# Substitutions in a minibinder against an IraD/Gp25-like protein

The target was an IraD/Gp25-like domain-containing protein from the Terrabacteria group.

Target sequence: MLQVFLSINNNEEIIQLPVPPEEYEVPSPWKNEQIDGLTQTLNLIGTRGLQSIEITSFFPAEGHDYPFLQSREMWGMEYVDAIERWRERRYPIRVVIVDESNKRKNVNLAVTIDNFVHGIKKDGDIHYTLQMSEFPFVSTKKRS

Starting binder sequence: PNWKPTPTEERFLAALERVIANYGNTPLPEGMTLEDLRRELADARRTIARAARRRDRERRAREGQ

A model of the two together, with the target as the first chain:
Amino acid sequence: MLQVFLSINNNEEIIQLPVPPEEYEVPSPWKNEQIDGLTQTLNLIGTRGLQSIEITSFFPAEGHDYPFLQSREMWGMEYVDAIERWRERRYPIRVVIVDESNKRKNVNLAVTIDNFVHGIKKDGDIHYTLQMSEFPFVSTKKRS
Amino acid sequence: PNWKPTPTEERFLAALERVIANYGNTPLPEGMTLEDLRRELADARRTIARAARRRDRERRAREGQ
Repeated sequence: MLQVFLSINNNEEIIQLPVPPEEYEVPSPWKNEQIDGLTQTLNLIGTRGLQSIEITSFFPAEGHDYPFLQSREMWGMEYVDAIERWRERRYPIRVVIVDESNKRKNVNLAVTIDNFVHGIKKDGDIHYTLQMSEFPFVSTKKRS
Repeated sequence: PNWKPTPTEERFLAALERVIANYGNTPLPEGMTLEDLRRELADARRTIARAARRRDRERRAREGQ
């Protein structure tokens, strides 16, 4: 089972997703370049691009205390309001994903929230999609 | 103590400890080391403790009215 945490401001505010996604992927593209050679197309190996993570799940409405919830400290729109408030700060956040059944699959990344789509279903639960991209820190040290 | 971390904060610390325990099996950002992860955990513990103490002080002030 996965556990997903989001945090901001050096962990001063932390959210655990109450319903983790069943699975996740971390696309990790490379910026290769294809150019025309004399007799065939060549593929030049480039640099590693940004990783990304997309999460689709839901935030239970208050009173919908499902037995599988991983967190009961926030409900429904409280999650949405917090995440939107975080986006207004215009700072990267941290995502941590751990898998109890697969110790080799972990995420601990600084990311930006590129898109946050949410809607309320008829039962009051809020379904969402959270799209995030890796935010690499840039070294300020000079090259030798 | 009245300044205990929230359940979410406790689970977050446990998750960071698991990441560190899985060193060598965990994809790390370029330039990050086990020492960096240990420092991150130590920083997280201090930040969470400060937040817990702040929440306790605020609660005591409100209830003392």

All structures and outcomes described here were computational predictions, assessed at the binding interface rather than measured.

## 1. T to V at position 8

In the starting design, which served as the first baseline, T8 of helix 1 packed against target I14 and I15 and hydrogen-bonded to target E73. Valine registered as probably neutral for predicted affinity, and the baseline was retained. V8 lost the side-chain hydrogen bond but kept the backbone one and extended its packing to target Q16 and E73, which may have compensated.

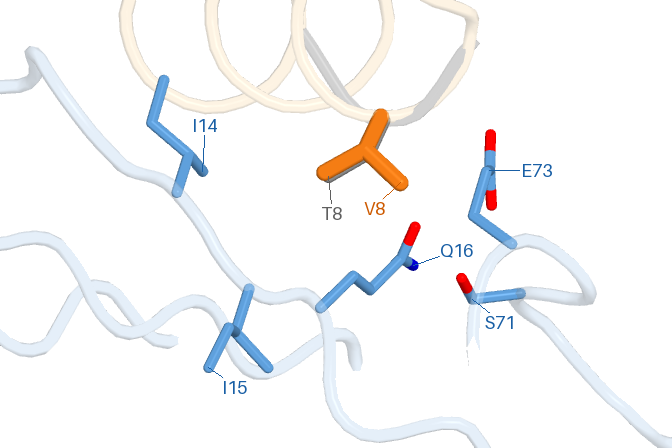
T to V at position 8 near target I14, I15, Q16 and E73, with the old side chain gray, the new one orange and target residues blue. Each close-up shows one of several predicted models, with close polar atoms joined by dashes; a bond that most other predictions lack is treated as absent in the text.

## 2. A to E at position 51

Binder A51, in helix 2, had no stable contact with the target. Placing glutamate there left the modelled grip about the same, and the substitution was not kept. E51 lay near the like charge of target E12, apparently at little cost.

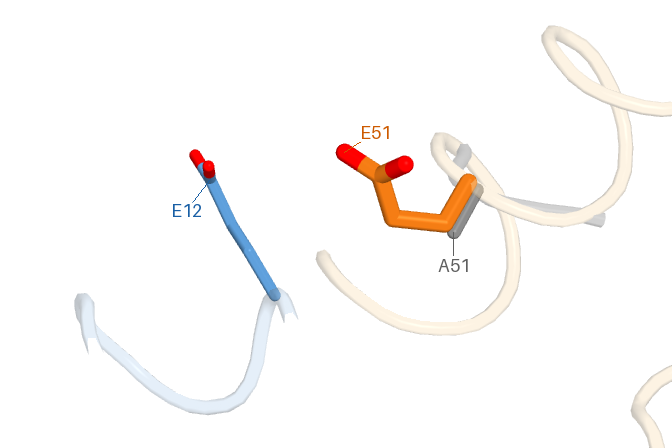
A to E at position 51, with target E12.

## 3. E to R at position 9

Binder E9, in helix 1, only grazed target I14. Introducing arginine sharply decreased predicted affinity. The mutant could not be placed reliably on the target, and the faint original contact did not explain so large a loss.

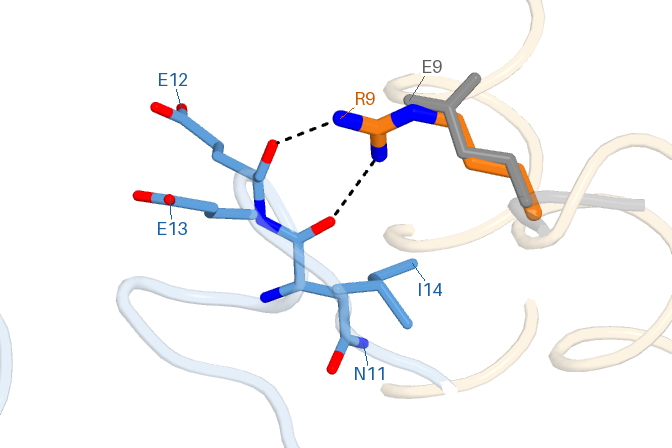
E to R at position 9, with target N11, E12, E13 and I14.

## 4. A to E at position 44

Binder A44, in helix 2, lay just within reach of target N11. The computed affinity of the glutamate mutant came out far behind the baseline. No dependable binding arrangement emerged, possibly because a longer, charged side chain was hard to accommodate so near the target.

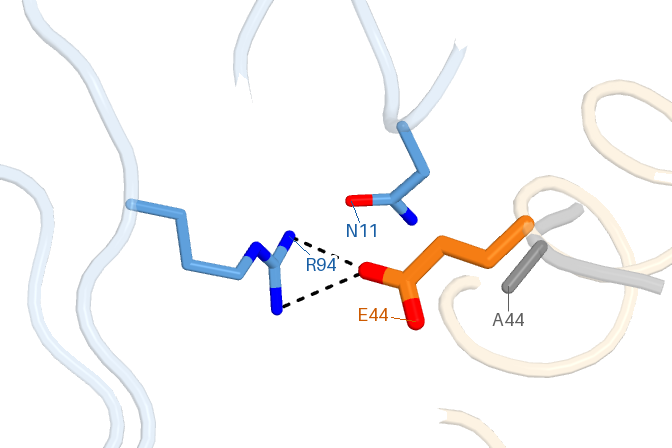
A to E at position 44, with target N11 and R94.

## 5. R to E at position 11

Binder R11, in helix 1, packed against target F5 and Q16 and hydrogen-bonded to Q16 and the backbone of target Q70. The substitution was predicted to lower affinity. E11 still touched F5 and formed a hydrogen bond to target Q3, but arginine's other contacts vanished, and binder P7 left target E73. The new bond apparently did not cover these losses.

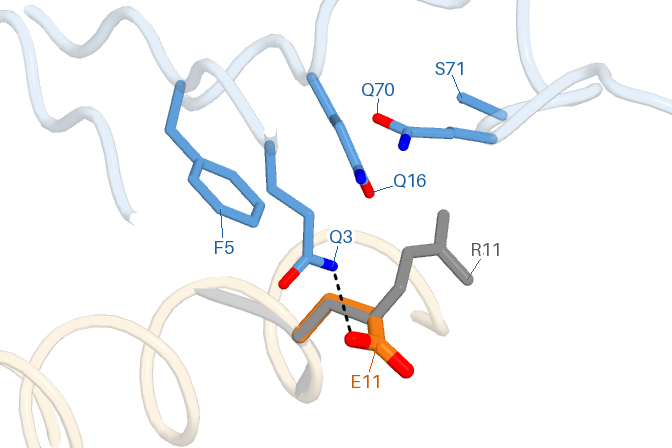
R to E at position 11, with target Q3, F5, Q16 and Q70.

## 6. T to K at position 8

Binder T8 rested against target I14 and I15 while hydrogen-bonding to target E73. The prediction for lysine indicated little change in affinity, so threonine stayed. K8 formed a salt bridge with E73, hydrogen-bonded to the I14 backbone and packed against target I14, I15, Q16 and E73, while binder P7 lost its contact with E73. As with valine, one set of interactions seemed to replace another of similar worth.

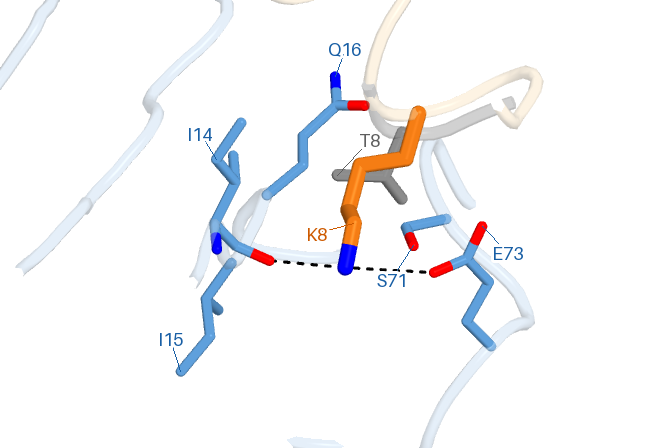
T to K at position 8, with target I14, I15, Q16 and E73.

## 7. E to R at position 63

Binder E63, near the end of helix 2, made no lasting contact with the target. Grafting arginine onto the baseline left its predicted hold essentially unchanged, and the mutant was set aside. R63 also found no steady partner, suggesting that this charge reversal was too remote to matter.

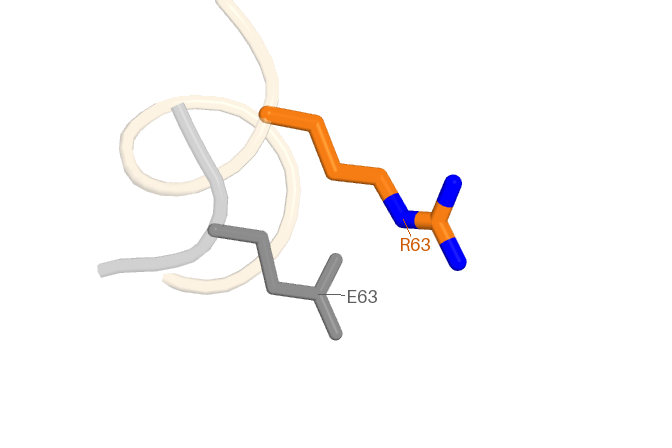
E to R at position 63, with no target residue close enough to be drawn.

## 8. T to Y at position 47

Binder T47, in helix 2, packed against target E12. Introducing tyrosine decreased the computed affinity. Y47 reached target N10 and N11 as well as E12, so the contacts alone did not explain the decline. A bulky aromatic ring may have been a poor match for this polar patch.

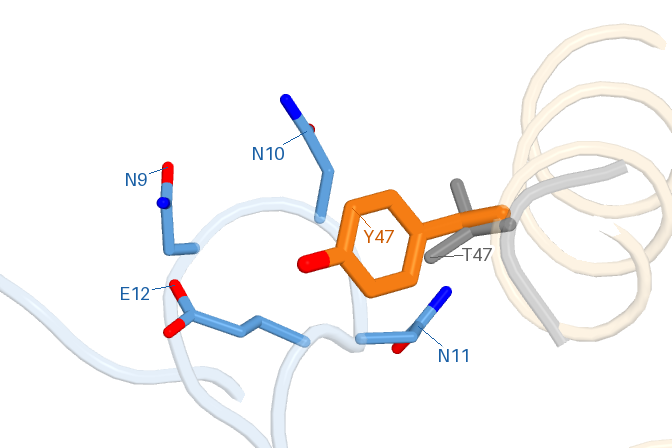
T to Y at position 47, with target N9, N10, N11 and E12.

## 9. A to V at position 44

The small binder residue A44 only brushed target N11. Set against the baseline, the valine mutant fell far behind in predicted affinity. V44 packed against N11 and binder F12 gained a contact with target R94, but binder E40 lost its hydrogen bond to target N108. The branched side chain may have shifted how the helices sat on the target.

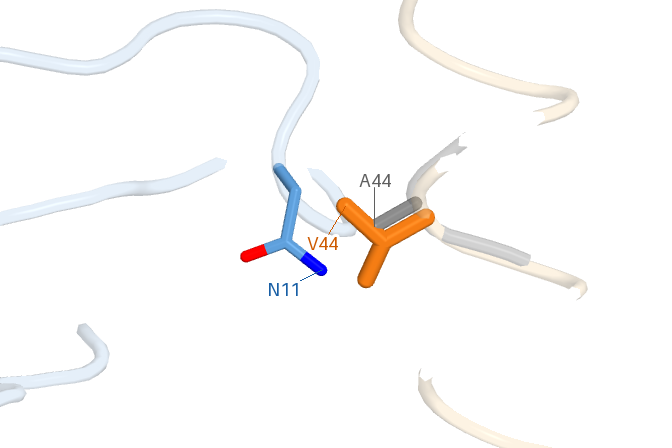
A to V at position 44, with target N11.

## 10. R to V at position 11

Binder R11 lay against target F5 and Q16, with hydrogen bonds to Q16 and the target's Q70 backbone. Valine was predicted to weaken binding. V11 kept only the F5 contact, and its short, nonpolar side chain was probably ill suited to the neighboring polar groups.

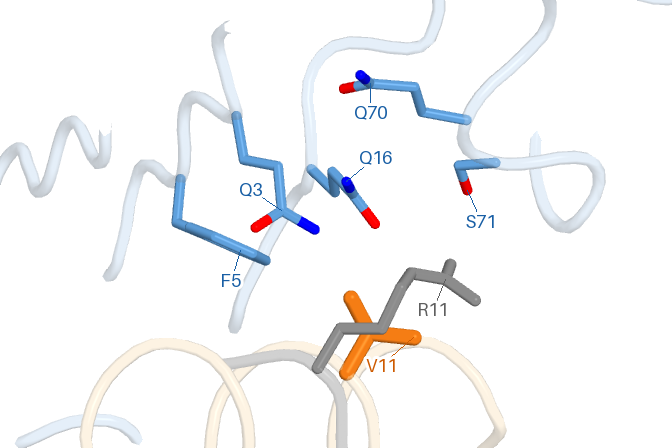
R to V at position 11, with target Q3, F5, Q16 and Q70.

## 11. E to M at position 9

Binder E9 made only glancing contact with target I14. The calculation for methionine signalled a large loss of predicted affinity. As with arginine, no trustworthy complex was obtained. Since both a positive and a neutral replacement fared badly, glutamate may have supported the binder's fold or charge balance in a way that the interface contacts did not reveal.

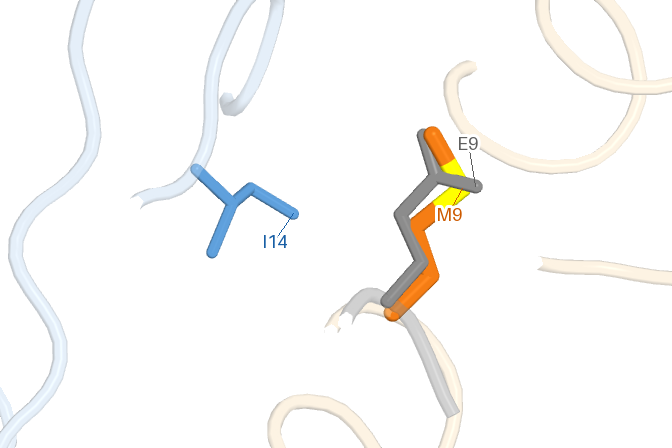
E to M at position 9, with target I14.

## 12. E to K at position 40

Binder E40, in helix 2, packed against target R94, formed a salt bridge with it and hydrogen-bonded to target N108. Placing lysine there greatly loosened the modelled grip. The mutant's position on the target was left uncertain. Repulsion between the new positive charge and R94 was a plausible cause.

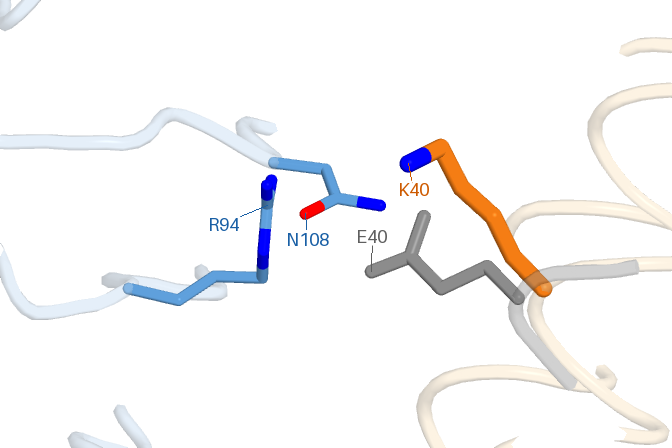
E to K at position 40, with target R94 and N108.

## 13. A to L at position 44

Binder A44 scarcely met target N11. Introducing leucine decreased predicted affinity, though less severely than glutamate or valine had. L44 packed against N11, but binder L16 lost contact with target V96, and binder I48 with target I14. All three larger residues were unfavorable, suggesting limited room, although the penalty did not simply follow size.

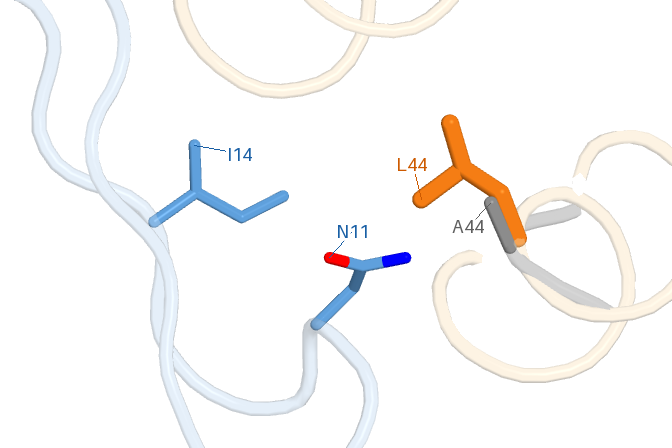
A to L at position 44, with target N11 and I14.

## 14. N to D at position 22

Binder N22, in helix 1, packed against target K103 and hydrogen-bonded to its backbone. The aspartate mutant came out ahead in predicted affinity and became the new baseline. D22 exchanged the K103 contacts for a hydrogen bond to target N106, while binder P27 gained packing against target K105. A negatively charged hydrogen-bond acceptor may have suited this lysine-rich target loop, although no salt bridge appeared.

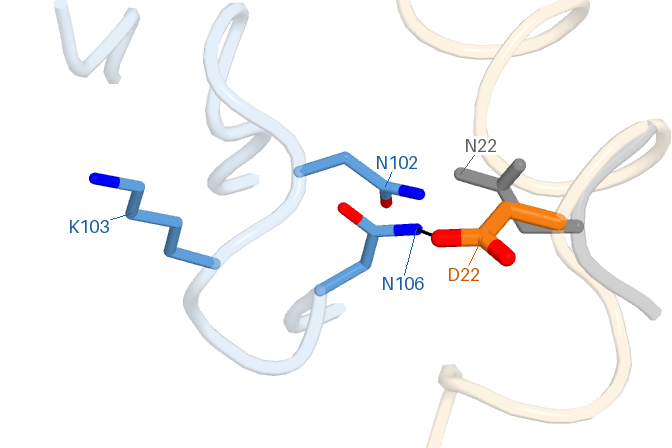
N to D at position 22, with target N102, K103 and N106.

## 15. R to S at position 11

In the baseline now carrying D22, binder R11 still contacted target F5, Q16 and Q70. Serine was predicted to leave affinity roughly intact and was not adopted. S11 retained only the F5 packing, just as valine had, so arginine's hydrogen bonds were apparently dispensable here. A small, neutral polar residue may have fitted better than valine or glutamate, but the change of baseline clouded that comparison.

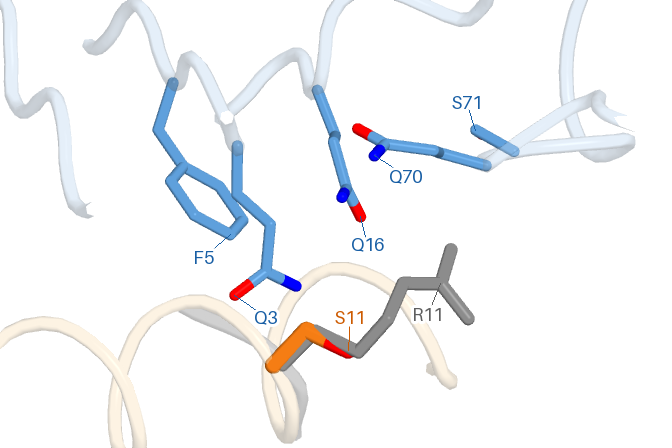
R to S at position 11, with target Q3, F5, Q16 and Q70.

## 16. E to Q at position 40

Binder E40 formed a salt bridge with target R94 and a hydrogen bond with target N108. Glutamine registered no clear change in computed affinity, and glutamate was retained. Q40 gave up the salt bridge but packed against R94 and preserved the N108 bond. Together with the lysine result on the earlier baseline, this suggested that avoiding a positive charge mattered more than keeping a negative one.

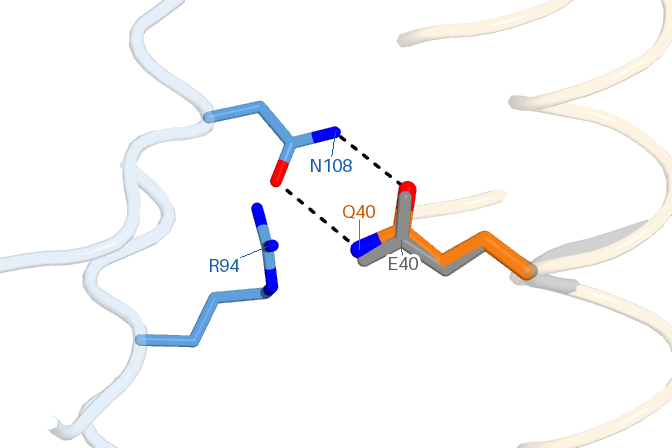
E to Q at position 40, with target R94 and N108.

## 17. P to Y at position 27

Binder P27, in the loop between the helices, rested against target K105. Grafting tyrosine onto the baseline improved its predicted grip, and the substitution was carried forward alongside D22. Y27 packed against target V26, K105 and V107 and formed backbone-to-backbone hydrogen bonds with target N106 and N108. Binder T26 also gained contact with V107, and binder L28 with N108.

Proline restricts the backbone and lacks an amide hydrogen, so its removal probably let the loop pair with the target chain in a strand-like manner, while the aromatic ring covered the valines. This mutant alone could not separate the two contributions.

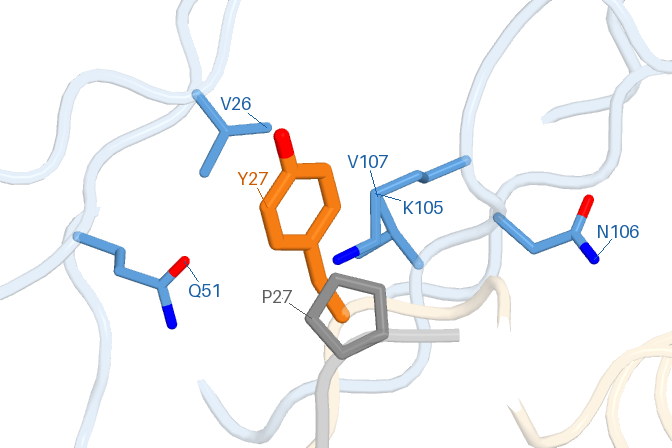
P to Y at position 27, with target V26, K105, N106 and V107.

## 18. D to S at position 43

Binder D43, in helix 2, had no persistent partner on the target. Introducing serine left predicted affinity about the same, so the baseline stood. S43 formed a hydrogen bond to target N10, which may have offered little advantage over bonding with water.

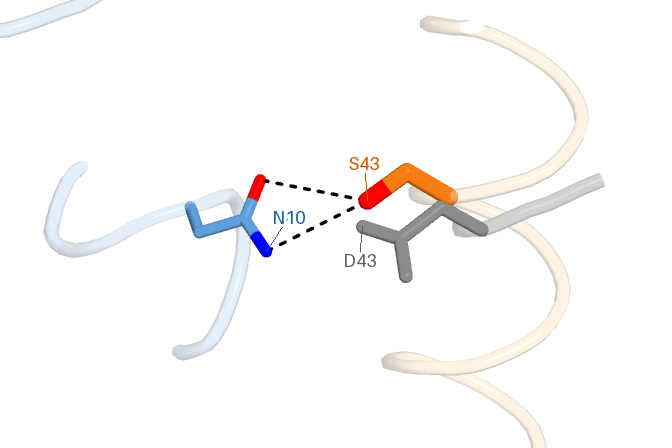
D to S at position 43, with target N10.

## The final design and what the target favors

The best design was mutant 17, which combined N to D at position 22 with P to Y at position 27. Its interface was modelled with confidence, and it was predicted to bind far better than the starting design.

Final binder sequence: PNWKPTPTEERFLAALERVIADYGNTYLPEGMTLEDLRRELADARRTIARAARRRDRERRAREGQ

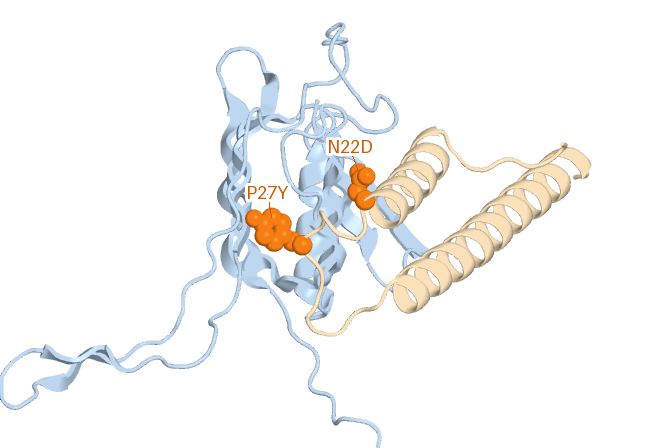
The whole final complex, with the target pale blue, the binder pale orange and the side chains that differ from the start as orange spheres.

In the final model, binder F12, A15, L16 and I48 covered a hydrophobic surface formed by target F5, I14, V96 and V98. Binder E30 and R50 made salt bridges with target R48 and E12, respectively. None of these binder positions was varied, so the case for keeping their nonpolar or charged character rested on contacts alone.

Both predicted gains arose beside the target segment from K105 to N108. There the predictions favored aspartate at binder position 22, accepting a hydrogen bond from target N106, and tyrosine at position 27, offering an aromatic ring and a backbone free to pair with the target.

Elsewhere on the binder, they favored keeping glutamate at 9, the small alanine at 44, and glutamate or glutamine at 40, facing target R94 and N108. Position 8 accepted threonine, valine or lysine, and position 11 accepted arginine or, at least alongside D22, serine. The substitutions tried at 43, 51 and 63 made little difference. The predictions argued against arginine or methionine at 9, glutamate or valine at 11, a positive charge at 40, and added bulk at 44 or 47, where extra local packing came with weaker computed binding.